# Mutating a minibinder against an archaeal PC4 domain protein

The starting design is an 84-residue minibinder that lies across the helices and strands of its target, an archaeal transcriptional coactivator p15 (PC4) C-terminal domain-containing protein. All structures and binding effects here are model predictions, so experiments might show something different.

Target sequence: MSKLLKSVKSGNFEATIWENEKDLEEGGIVGYQTISLRKVWRDQTGSFREQKLHLRKQDVERVCVLLRKVQEHLLLEGEEHGKNKGDEY

Starting binder: SSKFYDMIIDEDVRFLRKNGVEVSTDEIIELLKNGEPVDFSDDDAIRAYVKENFGEIEDPEVYEALVNLLLLLAVLVFLFFPPQ

Folding the sequences together gives this model.
């Protein structure tokens, strides 16, 4: 049985933390957390669309490192292009 | 057709290559775009996915690096490549 622990929205993205339960062979129960990333948009027909990506708790740190690298790349490109574009305005 | 993601994930690709696993980010991205979504929260699903598409990976460190690469490329596909 999964329980919602927290949902965080930013624009058309939502990150949801779930608490799950797994029965152990010996009869105990262990809880573990998973994360769902959700992206929503409207297509050209106006229909609501969504896409999800499911992650383990330990995957979150790797994704943050990845996105930090993406942000750094985009900022360096934007700074160079913005400076040149500014001169042309 | 910019491959900016190659510059970002280069460390994982170099590690896999050094350990004898040749990977093509373009092929993996196509695999992820065209296949069923991979559930990275399910260890058995990931293990089956790796075996089917990359074969047996005996070294746990190499296996983890491959899973990390798949995860990162799946995130980039999720963020930057619109579905059809």
């Amino acid at each position: 049985m999964s329980k919602l622990l927290k949902s965080v929205k930013s624009g058309n993205f939502e990150a949801t933390i779930w608490e799950n339960e797994k029965d152990l062979e010996e009869g105990g129960i262990v809880g573990y957390q998973t994360i769902s990333l959700r992206k929503v948009w409207r297509d050209q027909t106006g229909s609501f669309r969504e896409q999800k990506l499911h992650l383990r708790k330990q995957d979150v740190e790797r994704v943050c490192v990845l996105l930090r690298k993406v942000q750094e790349h985009l900022l360096l490109e934007g700074e160079e292009h913005g400076k040149n574009k500014g001169d042309e305005y | 057709s910019s491959k900016f993601y190659d510059m970002i994930i280069d460390e994982d690709v170099r590690f896999l290559r050094k350990n004898g696993v040749e990977v093509s980010t373009d092929e993996i991205i196509e695999l992820l775009k065209n296949g069923e979504p991979v559930d990275f929260s399910d260890d058995d699903a990931i293990r089956a996915y790796v075996k089917e598409n990359f074969g047996e990976i005996e070294d746990p460190e190499v296996y983890e690096a491959l899973v990390n690469l798949l995860l990162l490329l799946a995130v980039l596909v999720f963020l930057f490549f619109p579905p059809q």

The binder's fifth helix supplies much of the interface. Its L72, V75, L76, L79 and F80 cover a nonpolar patch that includes target V63, L66, L67 and V70, while F78 rests on the strands. Binder F4 and I8 meet the target's helical surface, binder loop residues 39–41 run beside target H54, and binder D43 forms a salt bridge with target R56. Every mutation is in the binder, and each mutant is compared with its parent, the best design so far.

1. Is the L72→D mutant predicted to be a stronger binder than the parent, or a weaker one? A far weaker one. L72 lies against target R62 and L66, whereas the mutant cannot be placed reliably on the target. In this parent, trading nonpolar cover for a short, charged side chain appears costly.

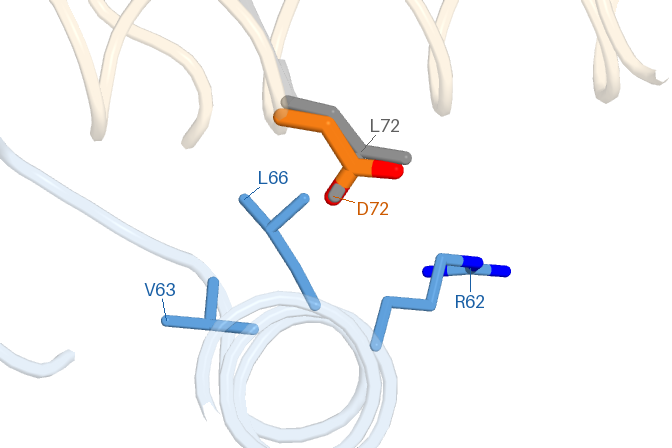
L72→D overlaid on the parent's pose near target R62, V63 and L66, with the old side chain gray, the new one orange and target residues blue. Dashes in these pictures mark polar contacts in a single prediction; the discussion ignores those that don't recur across predictions.

2. Is binding lost with F4→A, M7→W and I8→N together? Yes, predicted binding declines. In the first helix, F4 meets target V70 and H73, M7 grazes H73, and I8 meets target L66, K69 and V70. The mutant has no dependable pose. Lost nonpolar packing is a plausible cause, but no single mutation can be blamed.

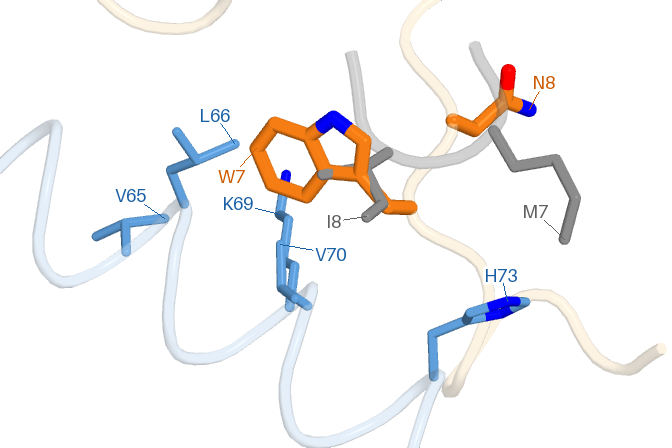
I8→N and M7→W overlaid on the parent's pose near target V65, L66, K69, V70 and H73.

3. What is the expected outcome of E11→R? Probably unchanged binding. Neither side chain keeps a contact with the target from this second-helix position, which may be why reversing the charge matters little. E11 stays.

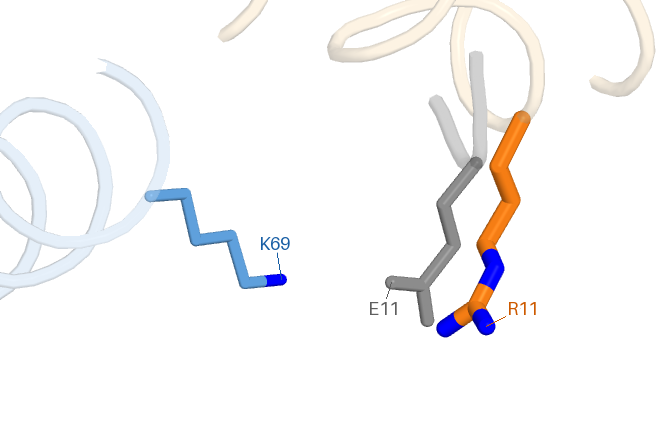
E11→R with target K69.

4. If the parent acquires F78→M, which way does predicted binding move? Probably nowhere. Methionine keeps the packing against target L37, Q51, K52 and L53 and the backbone hydrogen bond to K39, but gives up packing against F13, R38 and K39. Elsewhere, binder S41 gains a backbone hydrogen bond with target H54, and binder D43 loses its salt bridge. A flexible nonpolar chain seems an adequate substitute for the ring, but the parent keeps F78.

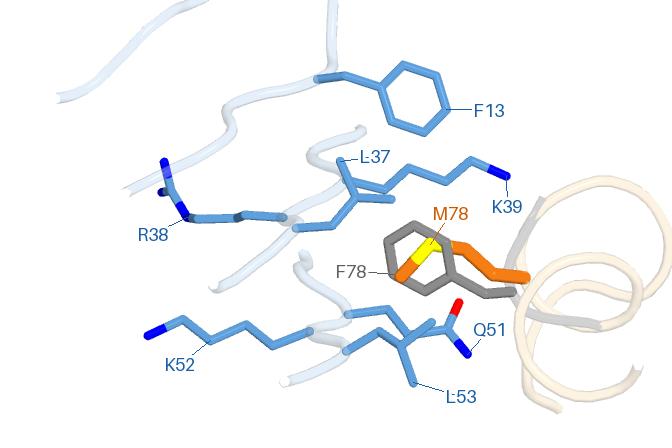
F78→M among target F13, L37, R38, K39, Q51, K52 and L53.

5. Would P82→N make the design worse at binding or better? Far better, by prediction. Proline in this tail loop has no lasting target contact, while asparagine hydrogen-bonds to target K39 and rests against W41. The backbone of binder F81 also bonds to K39. Farther off, binder S41 gains a backbone bond with target H54 and packing against L55, while binder L72 leaves target R62. A polar amide and a freer backbone probably help fasten the tail. This mutant becomes the parent.

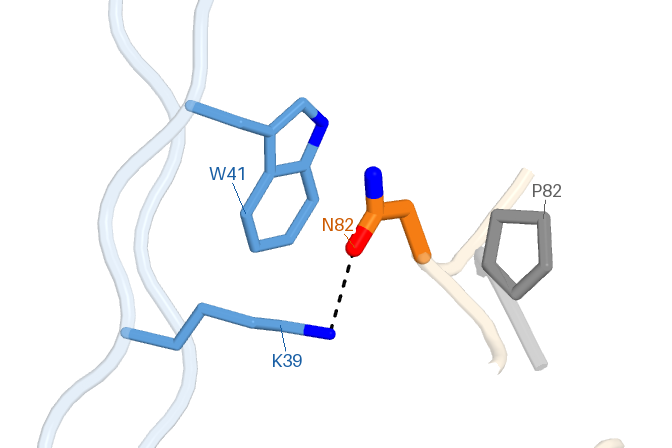
P82→N with target K39 and W41.

6. Up, down or flat: where does predicted binding go with L72→D in this new parent? Sharply down. Here L72 packs only against target L66, yet replacing it again leaves no reliable pose. The added tail contacts apparently cannot compensate.

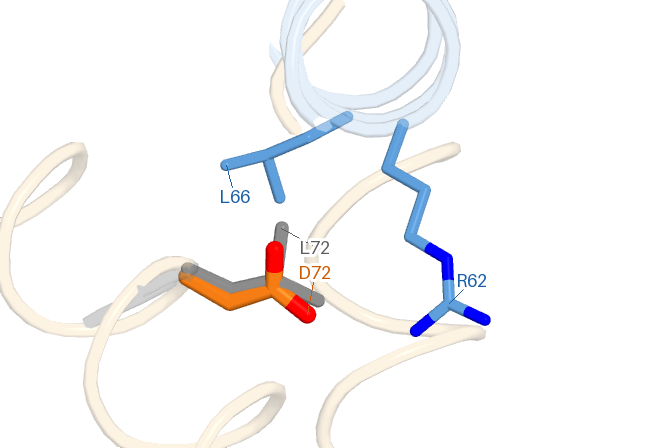
L72→D overlaid on the parent's pose near target R62 and L66.

7. Which better describes the F78→P mutant, stronger or weaker than the parent? Far weaker in predicted binding. F78 spreads across target F13, L37–K39 and Q51–L53, and with proline no convincing placement emerges. Unlike methionine, proline probably cannot fill that space, and it may also distort the helix.

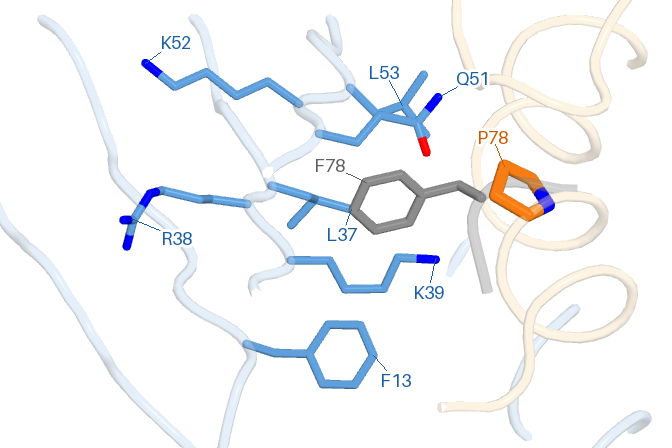
F78→P overlaid on the parent's pose among target F13, L37, R38, K39, Q51, K52 and L53.

8. Does I9→L cost any binding? No, binding is predicted to hold. I9, in a loop, has no consistent target contact, and leucine only brushes target L66. Target R62 regains packing with binder L72 but loses its hydrogen bond from binder N68. The exchange looks even, and I9 stays.

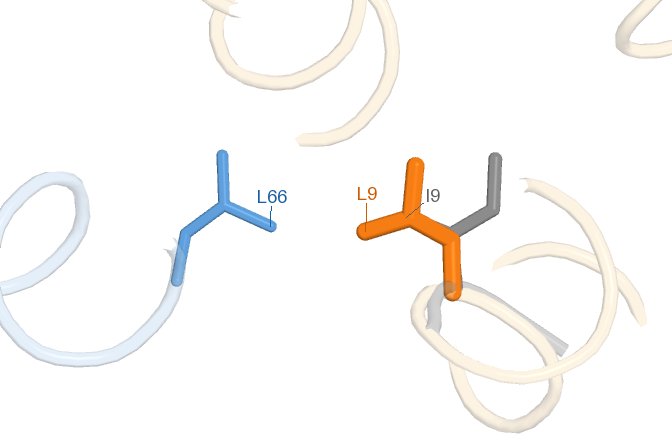
I9→L with target L66.

9. What should be expected of V38→T, F40→E and L72→E together? Probably much diminished binding. In the parent, V38 skims target L53, F40 lies against L53 and pairs its backbone with target H54, and L72 covers target L66. The mutant finds no clear pose. Making all these side chains polar or charged may remove too much packing, though their effects cannot be separated.

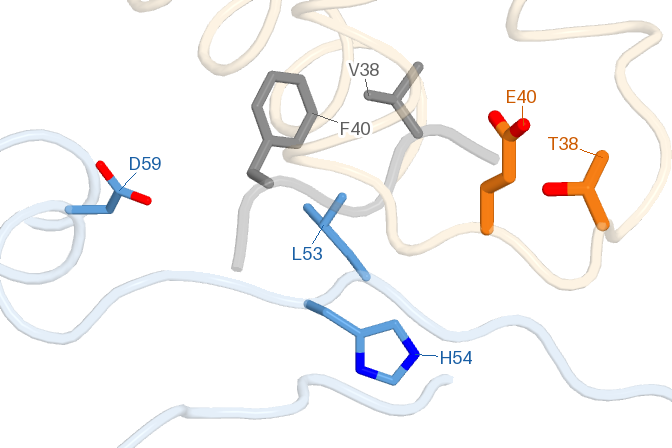
F40→E and V38→T overlaid on the parent's pose near target L53, H54 and D59.

10. Suppose the parent takes on Q84→E: in which direction does modelled binding move? Most likely it stays flat. The binder's last residue goes from grazing target R49 to making a backbone hydrogen bond with it, and binder L72 regains target R62. A bond at a mobile chain end may be worth little. Q84 stays.

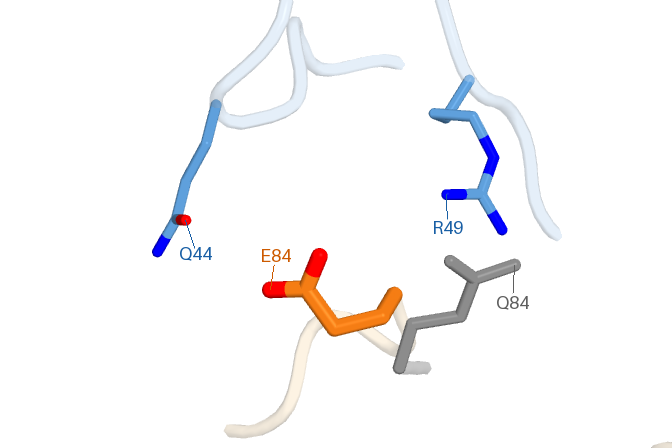
Q84→E with target Q44 and R49.

11. Would D10→P, D12→P and L72→D together make binding worse or better? Better, the prediction says. D72 forms a salt bridge with target R62 and still contacts L66, while binder N68 loses its hydrogen bond to R62. Positions 10 and 12, in the second helix, have no stable target contact before or after. Since L72→D alone does badly in this same parent, one or both prolines may reshape or stiffen the binder so that aspartate is accommodated. Whether D72 itself adds anything is not isolated. All three mutations are carried forward.

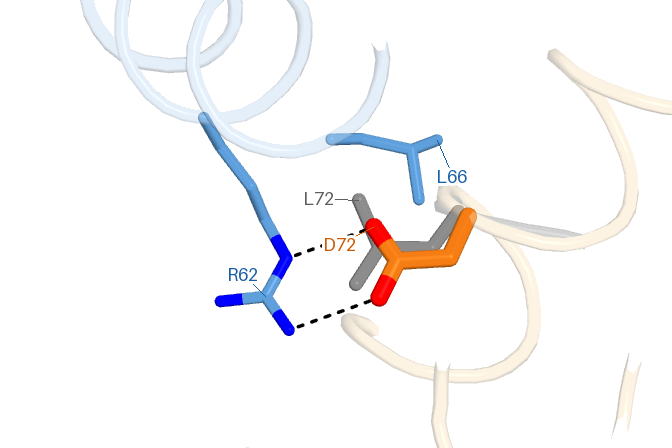
L72→D with target R62 and L66.

12. Is computed binding up, down or flat after L70→I? Up. Neither residue at this fifth-helix position holds a target contact. Elsewhere, binder I9 gains packing with target L66, binder I46 with target R56, and binder N68 again hydrogen-bonds to target R62. Binder F40 loses its contacts with target L53 and H54, and binder V75 leaves L66. Isoleucine's different branching may adjust the binder's internal packing, but these mixed changes do not clearly explain the gain. This mutant becomes the parent.

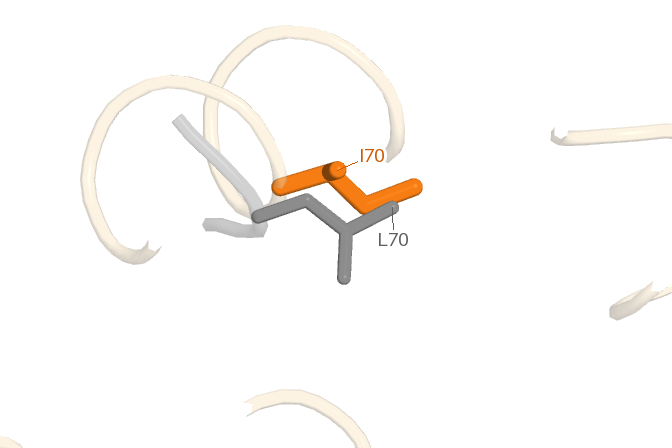
L70→I, with no target residue near enough to draw.

13. Is the L76→F mutant expected to bind more strongly than the parent, or more weakly? More weakly. L76 reaches target L66 from the fifth helix, whereas phenylalanine keeps no regular target contact. Binder F40 recovers its contacts and I9 reaches target K69. However, binder S41 loses its backbone bond with target H54, binder I46 leaves target R56, and binder V75 leaves target L55. The larger ring may fit poorly and shift the interface.

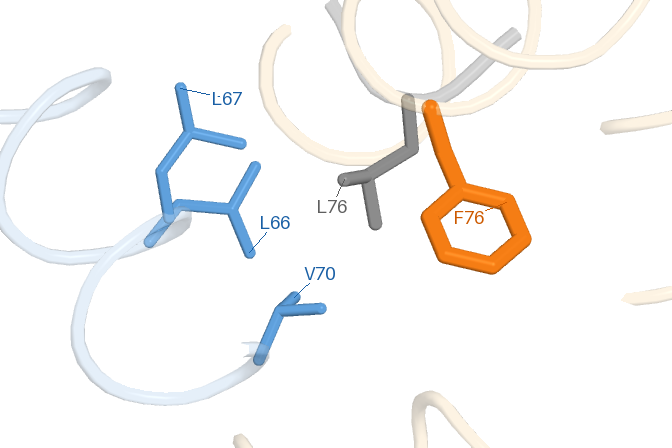
L76→F with target L66, L67 and V70.

14. Is binding lost with V75→Q? Yes, predicted binding falls steeply. V75 sits among target L53, L55 and V63, where strand meets helix, and the mutant has no trustworthy pose. A longer, polar side chain probably finds neither room nor hydrogen-bond partners in this greasy spot.

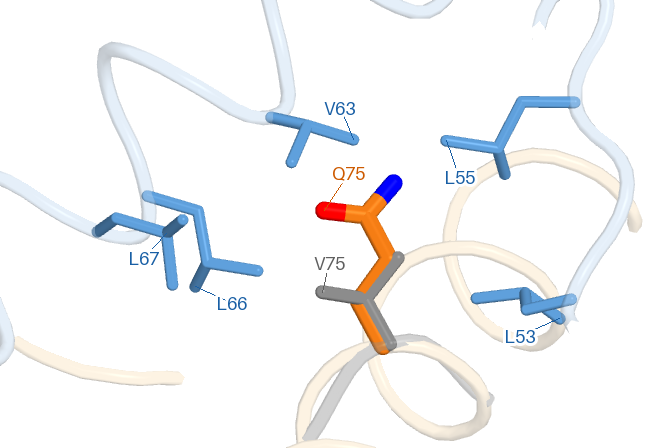
V75→Q overlaid on the parent's pose among target L53, L55, V63, L66 and L67.

15. What is the expected effect of L79→Y? Probably a large loss of binding. L79 nestles against target F13 and L67, while the mutant's placement is uncertain. Tyrosine likely brings too much bulk, along with a hydroxyl that is costly to bury.

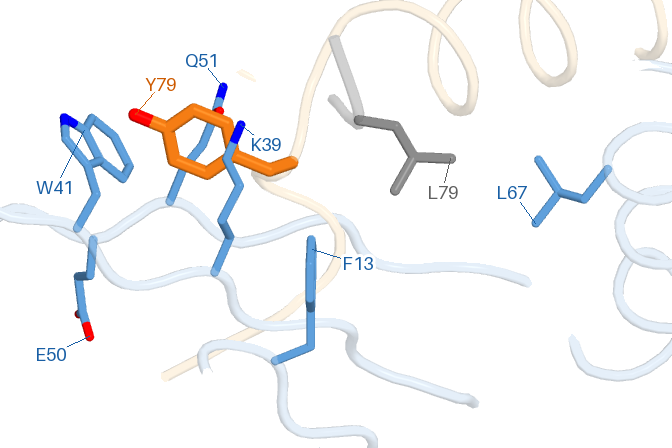
L79→Y overlaid on the parent's pose near target F13, K39, W41, E50, Q51 and L67.

16. If the parent acquires D39→G, where does predicted binding head? Downward, most likely. D39 leans on target H54, while glycine only grazes L53 and H54. Backbone bonding to H54 passes from binder S41 to V38 and F40, and V38 gains packing with target L53. Binder S41 also leaves target L55, and binder I9 leaves target L66. Glycine may loosen the loop at a cost the new bonds do not repay. D39 stays.

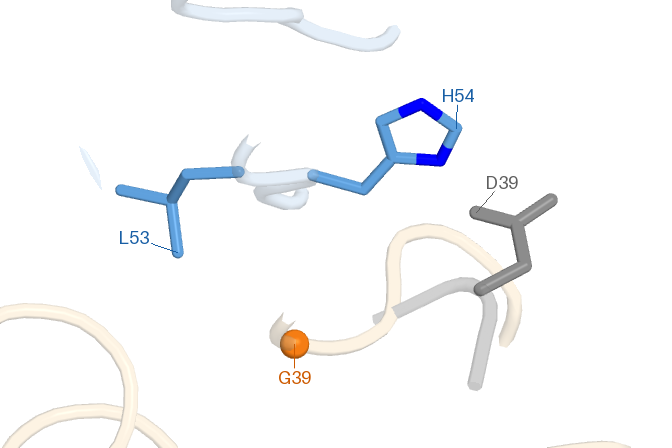
D39→G with target L53 and H54, the parent overlaid on the mutant's pose.

The best design overall is mutant 12, which carries D10→P, D12→P, L70→I, L72→D and P82→N. It is predicted to bind far better than the start, with a confidently modelled interface.

Final binder: SSKFYDMIIPEPVRFLRKNGVEVSTDEIIELLKNGEPVDFSDDDAIRAYVKENFGEIEDPEVYEALVNLILDLAVLVFLFFNPQ

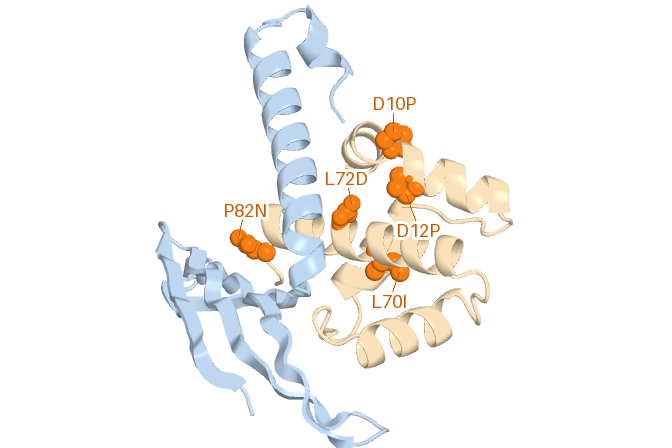
The whole final complex, with the target pale blue, the binder pale orange and side chains that differ from the start as orange spheres.

For this target, the predictions favor a helix with closely fitted nonpolar side chains: V75 against target L53, L55 and V63, L76 against target L66, and L79 against target F13 and L67. Binder position 78 suits a large nonpolar residue, either F or M, over the strands, while binder F4 and F80 cover target V70.

Around that core they favor polar partners, most clearly N82 beside target K39 and W41. Binder D39 and S41 hold target H54, binder D43 pairs with target R56, and binder N68 with target R62. Position 72 accepts leucine, with aspartate tolerated only in designs that also carry P10 and P12. Those prolines and I70 suggest that residues away from the interface matter too. The predictions argue against glutamine at 75, aromatic rings at 76 or 79, proline at 78 and glycine at 39, and against stripping several nonpolar contacts at once.